Biochemist: Our target is a putative fused transcriptional regulator/phosphomethylpyrimidine kinase from Nocardiopsaceae, possibly just one domain of it.

Target sequence: MAFSDTASADLRRRIIDDIRALADFLDLNPDLPLGPHTRVEMVYFPHTDTEDEAFDEVADVAALLGRIPAWEGEHYVVEHTHGAGRYRAVAIPDDVRAAYRAWLTYTGHVRPD

Starting nanobody, numbered sequentially: EVQLQASGGGLVQAGGSLRLSCAASRSVDDMRLLGWYRQAPGKQRELVASIASSGRIYYPDSVKGRFAISRDNAENTVYLQMNSLKPEDTAVYYCNTIDKRGNQFWGQGTQVTVSS

Predicted structure:
């Protein structure tokens, strides 16, 4: 099953190479601070027409990882953790998106459309 | 609410097979993820198989090739076929579902005991 918002094969390889290059850069620059709570996070957001499709993609990622999706606040999330790094798939319910847009319109931060 | 009824456990010799069943009170088509877990005494509960609504399946290395999860939508039932059983598979087995809202539901456990 194809996922709705994936990079091309070339871009995917470049993203992975860039992550490796960033790690090398940190290794060569030991005076840059890394704290004990430093985290590295990659996030996949499904780009689908319906929330059901987005939630299905998160469940598919869960099956690939052997994990269970869970709610983190109002976001539906599955993650894989490897030390300080983690990979996440995140879906946001339509009512949560609608509530956020209504809030932005009320506060004047963002106009609808 | 989803009610889950697990059955099919028992005592079996090493190398034998068992098939666990988990009957759901609601359509398994309404579930995003269906799974089987096990817990041995003094150990944490572990996932041994899951199936997503898309049909994508997961097994950990400890059971891959020996266990098979399946579902029967007409019977609202999830199965775990366990082959080539080993004494280390001895545990209470639980079925679990995640519905379309992300709510998690657990069945009662069924004991599987594998004698050497």
């Amino acid at each position: 099953m194809a996922f709705s918002d994936t990079a091309s094969a070339d871009l995917r390889r470049r993203i992975i190479d860039d992550i490796r290059a960033l790690a090398d850069f940190l290794d060569l620059n030991p005076d840059l601070p890394l704290g004990p709570h430093t985290r590295v996070e990659m996030v996949y957001f499904p780009h689908t027409d319906t929330e059901d499709e987005a939630f299905d993609e998160v469940a598919d990622v869960a099956a690939l990882l052997g994990r269970i999706p869970a709610w983190e606040g109002e976001h539906y999330v599955v993650e894989h953790t490897h030390g300080a790094g983690r990979y996440r798939a995140v879906a946001i319910p339509d009512d949560v998106r609608a509530a956020y847009r209504a809030w932005l319109t009320y506060t004047g931060h963002v106009r609808p459309d | 609410e989803v009610q889950l009824q697990a059955s099919g456990g028992g005592l079996v010799q090493a190398g034998g097979s068992l098939r666990l069943s988990c009957a759901a009170s609601r359509s398994v088509d309404d579930m995003r993820l269906l799974g089987w877990y096990r817990q041995a005494p003094g150990k944490q509960r572990e996932l041994v198989a899951s199936i997503a609504s898309s049909g994508r399946i997961y097994y950990p290395d400890s059971v891959k090739g020996r266990f098979a999860i399946s579902r029967d939508n007409a019977e609202n039932t999830v199965y775990l076929q366990m082959n080539s059983l080993k004494p280390e598979d001895t545990a209470v087995y639980y079925c679990n579902t995640i519905d379309k809202r992300g709510n998690q539901f657990w069945g009662q456990g069924t004991q599987v005991t594998v004698s050497s």

How does it sit?

Structural biologist: All structures and binding effects here come from computation, not experiment. The nanobody lies along an acidic helix and the adjoining loop. Its R32, in CDR1, forms salt bridges with target D52 and D56. In CDR2, S53 and S54 hydrogen-bond to target D56 and D60, while R56 and Y58 rest on the helix end. The framework and CDR3 reach target G66, I68 and W71.

Biochemist: What does S54->A + Y58->K do in CDR2?

Structural biologist: This mutant is predicted to bind far worse, with no reliable placement on the target. It removes both the hydroxyl that bonds to target D60 and the ring covering A63, L65 and G66, so neither substitution can be blamed alone.

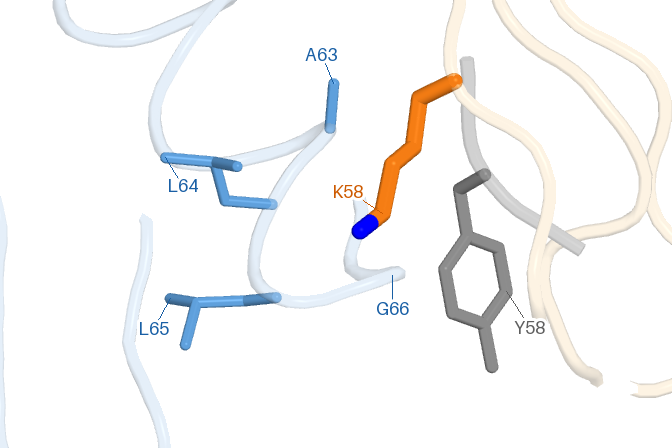
Binder Y58->K beside target A63, L64, L65 and G66, with the old side chain gray, the new one orange and target residues blue. In every panel, a dashed line is a polar contact in that particular model; some don't hold up in repeat predictions, and the text doesn't count them.

Biochemist: And S53->T, in the same loop?

Structural biologist: Predicted binding is essentially unchanged. Threonine loses the hydrogen bond to target D56, while binder K100 gains a salt bridge to target D52, perhaps compensating.

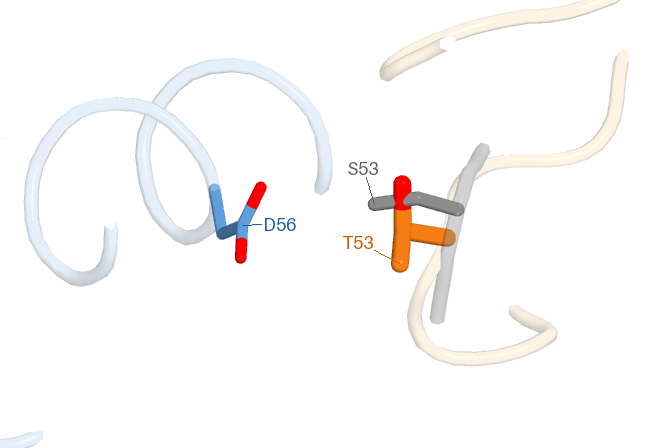
Binder S53->T near target D56.

Biochemist: What about G102->N in CDR3?

Structural biologist: It is predicted to bind better and becomes the baseline. Glycine only grazes target W71 and Y76, whereas asparagine lies against both and F55, probably filling spare room beside these rings. Binder R32 and K100 also gain helix contacts.

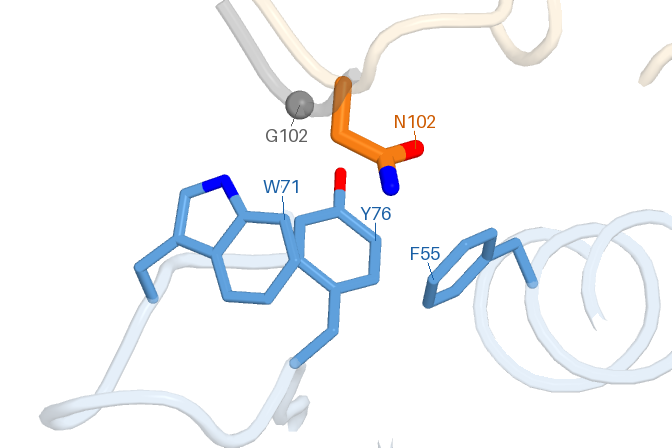
Binder G102->N among target F55, W71 and Y76.

Biochemist: How does S53->R + K100->R fare, spanning CDR2 and CDR3?

Structural biologist: The pair is predicted to bind better, and both carry forward. R53 replaces a hydrogen bond with salt bridges to target D52 and D56. R100 keeps the lysine's bridge to D52 but loses that to D56. Added positive charge plausibly suits this helix, though the credit is unresolved.

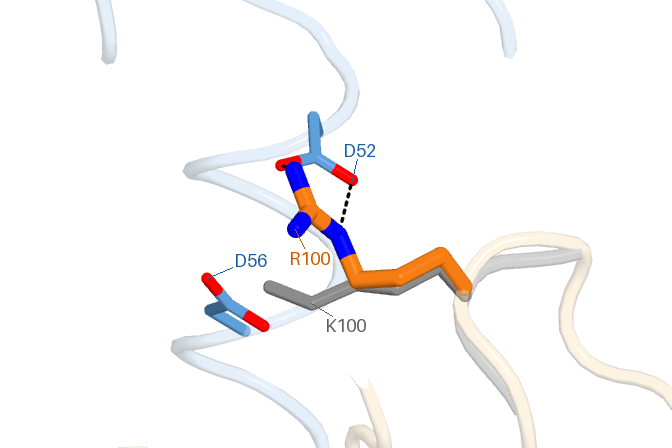
Binder K100->R near target D52 and D56.

Biochemist: What happens with R32->I in CDR1?

Structural biologist: The prediction is far worse binding. Isoleucine touches target A59 and Y76 but gives up both salt bridges, the hydrogen bond to the D52 backbone and the F55 contact. Hydrophobic packing apparently cannot replace that network.

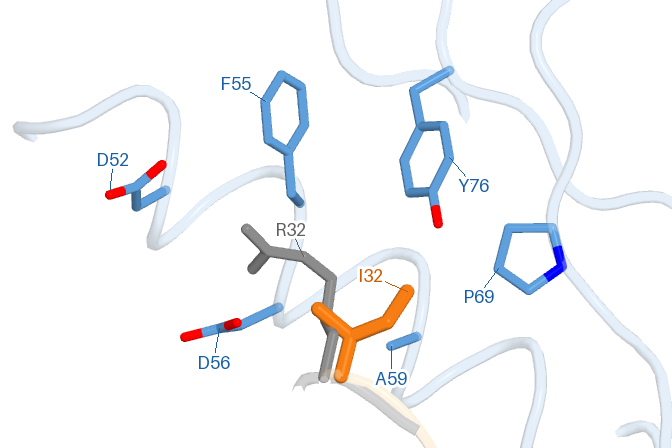
Binder R32->I with target D52, F55, D56, A59, P69 and Y76.

Biochemist: And A52->P + R56->F in CDR2?

Structural biologist: Together they are predicted to bind worse. Proline sits closer to target A59 and A63 than alanine does, and phenylalanine keeps F3, D60 and L64, trading A63 for M1. Losing positive charge near D60 could be the cost, but so could stiffening the loop.

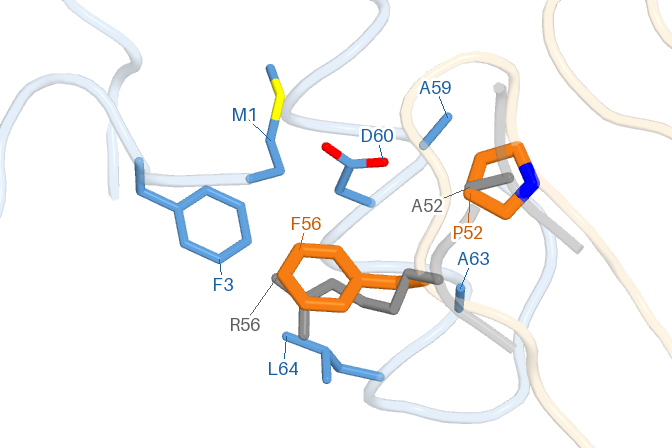
Binder A52->P + R56->F with target M1, F3, A59, D60, A63 and L64.

Biochemist: What about R53->K in CDR2?

Structural biologist: It is predicted to bind about as well as the baseline. Lysine loses both salt bridges and scarcely reaches target D56, while other contacts reshuffle. Those bridges therefore seem dispensable.

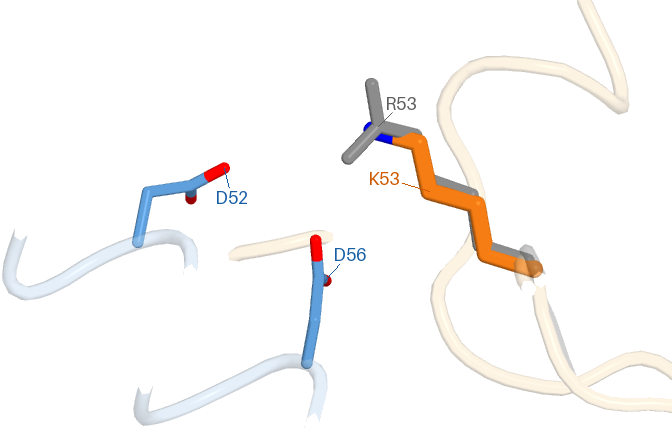
Binder R53->K near target D52 and D56.

Biochemist: How about A52->H + R100->Y, in CDR2 and CDR3?

Structural biologist: Predicted binding is far worse, and no dependable complex emerges. Histidine may crowd the helix where alanine just brushes target A59, D60 and A63, and tyrosine cannot keep the salt bridge to target D52. Either could be responsible.

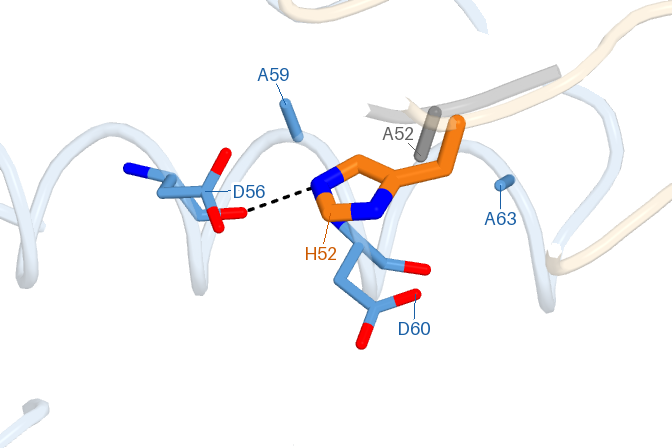
Binder A52->H with target D56, A59, D60 and A63.

Biochemist: What does Y58->R do in CDR2?

Structural biologist: That mutant is predicted to bind worse. Arginine keeps target A63 and hydrogen-bonds to the L64 backbone but leaves L65 and G66. A flat ring probably covers this turn better than a flexible chain.

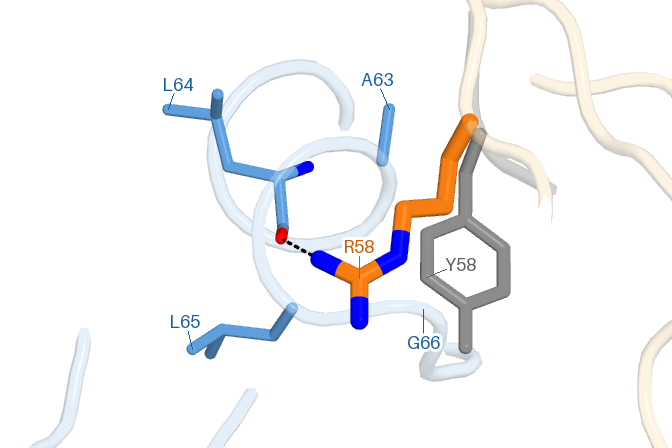
Binder Y58->R beside target A63, L64, L65 and G66.

Biochemist: And A52->S in that loop?

Structural biologist: Serine is predicted to bind better, giving a new baseline. Where alanine makes only glancing contact, it rests against target D60 and hydrogen-bonds to it, likely adding a partner for the carboxylate with little bulk. Nearby, binder L33 gains target A63 as R56 and Y58 lose it.

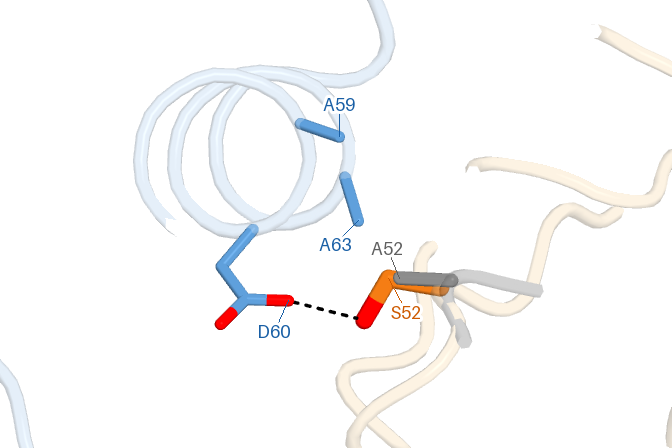
Binder A52->S with target A59, D60 and A63.

Biochemist: What about Y58->S, also in CDR2?

Structural biologist: It is predicted to bind far worse. Serine hydrogen-bonds to the backbone of target A63, but that seems poor compensation for uncovering L65 and G66.

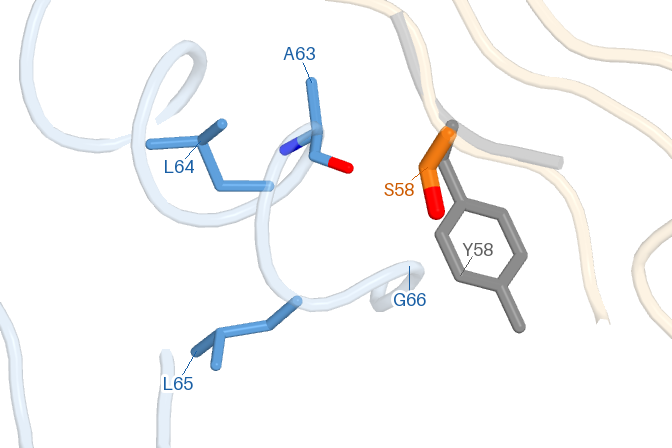
Binder Y58->S beside target A63, L64, L65 and G66.

Biochemist: And nearby R56->D?

Structural biologist: Far worse binding is predicted. Arginine lies against target F3, D60 and L64 and hydrogen-bonds to the M1 backbone. Aspartate retains only the L64 packing and puts negative charge beside D60, which probably repels it.

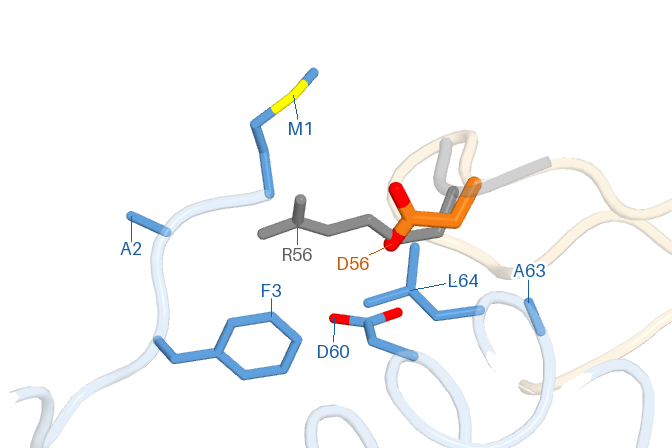
Binder R56->D with target M1, A2, F3, D60, A63 and L64.

Biochemist: How does S52->D + S54->A fare in CDR2?

Structural biologist: This pair is predicted to bind far worse, without a trustworthy binding position. Both hydroxyls that bond to target D60 disappear, and a like charge probably lands beside it. Their separate effects are unknown.

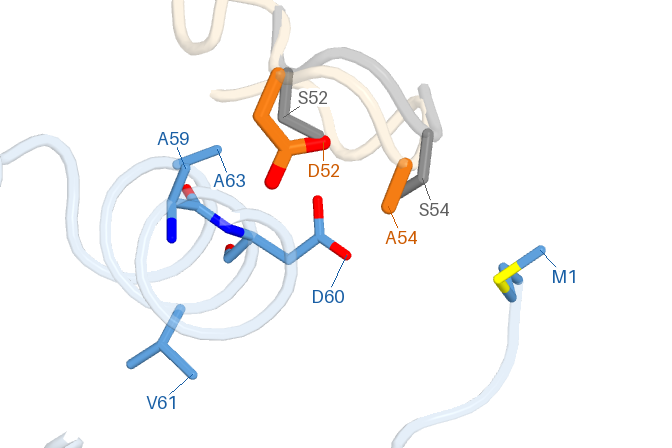
Binder S52->D + S54->A laid onto the baseline's pose, with target M1, A59, D60, V61 and A63.

Biochemist: What happens with R32->K in CDR1?

Structural biologist: The mutant is predicted to bind far worse. Lysine keeps the salt bridges, backbone hydrogen bond and target F55 contact, losing only A59 and Y76. Arginine's broad, flat tip may matter alongside its charge, but the contacts hardly explain so large a drop.

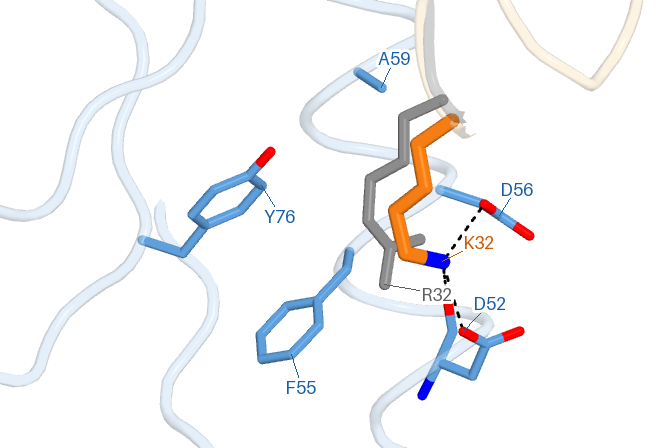
Binder R32->K with target D52, F55, D56, A59 and Y76.

Biochemist: And L33->F + R100->S, in CDR1 and CDR3?

Structural biologist: They are predicted to bind worse. Phenylalanine adds target A62 to leucine's contacts with A63 and P69, while serine loses the salt bridge to target D52. That loss may outweigh the packing, or the larger ring may unsettle its neighbors.

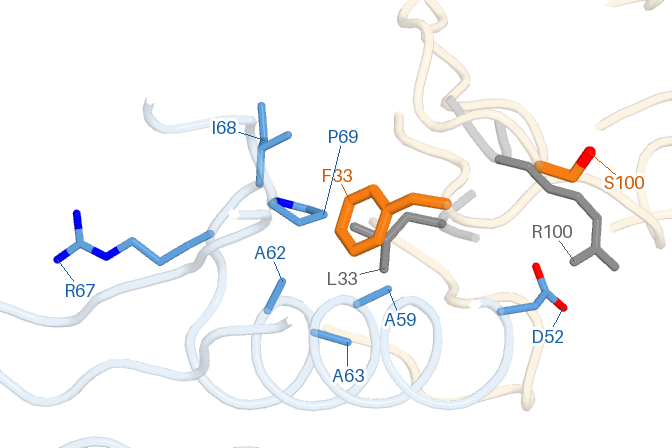
Binder L33->F + R100->S with target D52, A59, A62, A63, R67, I68 and P69.

Biochemist: What about Y58->L in CDR2?

Structural biologist: Leucine is predicted to bind far worse. It only skims target A63 through G66, where tyrosine lies against L65 and G66. Hydrophobicity without the ring's reach appears insufficient.

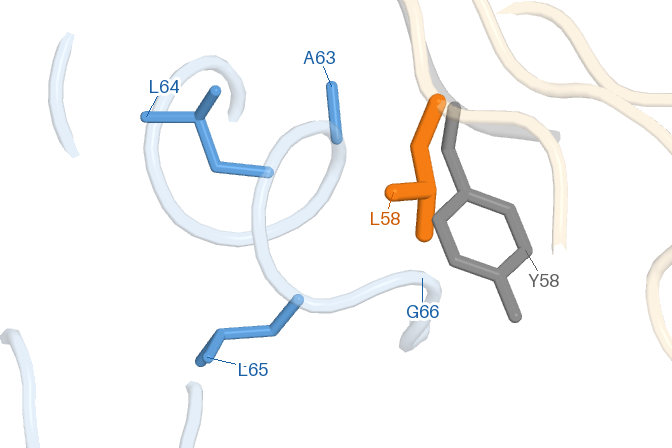
Binder Y58->L beside target A63, L64, L65 and G66.

Biochemist: Which design comes out best?

Structural biologist: The one carrying A52->S + S53->R + K100->R + G102->N. It is predicted to bind far better than the start, with moderate confidence in the modelled interface.

Final sequence: EVQLQASGGGLVQAGGSLRLSCAASRSVDDMRLLGWYRQAPGKQRELVASISRSGRIYYPDSVKGRFAISRDNAENTVYLQMNSLKPEDTAVYYCNTIDRRNNQFWGQGTQVTVSS

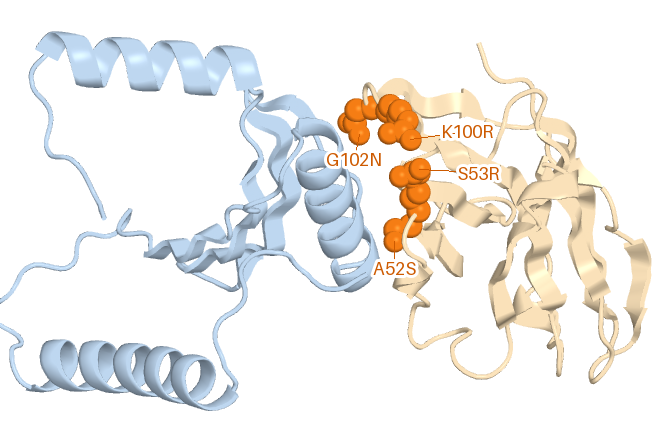
The whole final complex, with the target pale blue, the binder pale orange and side chains that differ from the start as orange spheres.

Biochemist: So what does this target want from a binder?

Structural biologist: The predictions favor positive charges and small hydroxyls along its acidic helix. Binder 32 needs arginine specifically, facing target D52 and D56. Arginines at binder 56 and 100 also appear to fit, while 53 tolerates lysine. Serine at binder 52 suits target D60, as does apparently S54, though it is never changed alone.

Beyond the helix, they favor tyrosine at binder 58 over target L65 and G66, and asparagine at 102, which in the final design hydrogen-bonds to target Y76 and the P69 backbone. They argue against acids near target D60, replacing binder R32 or Y58 and, more tentatively, bulk at binder 52.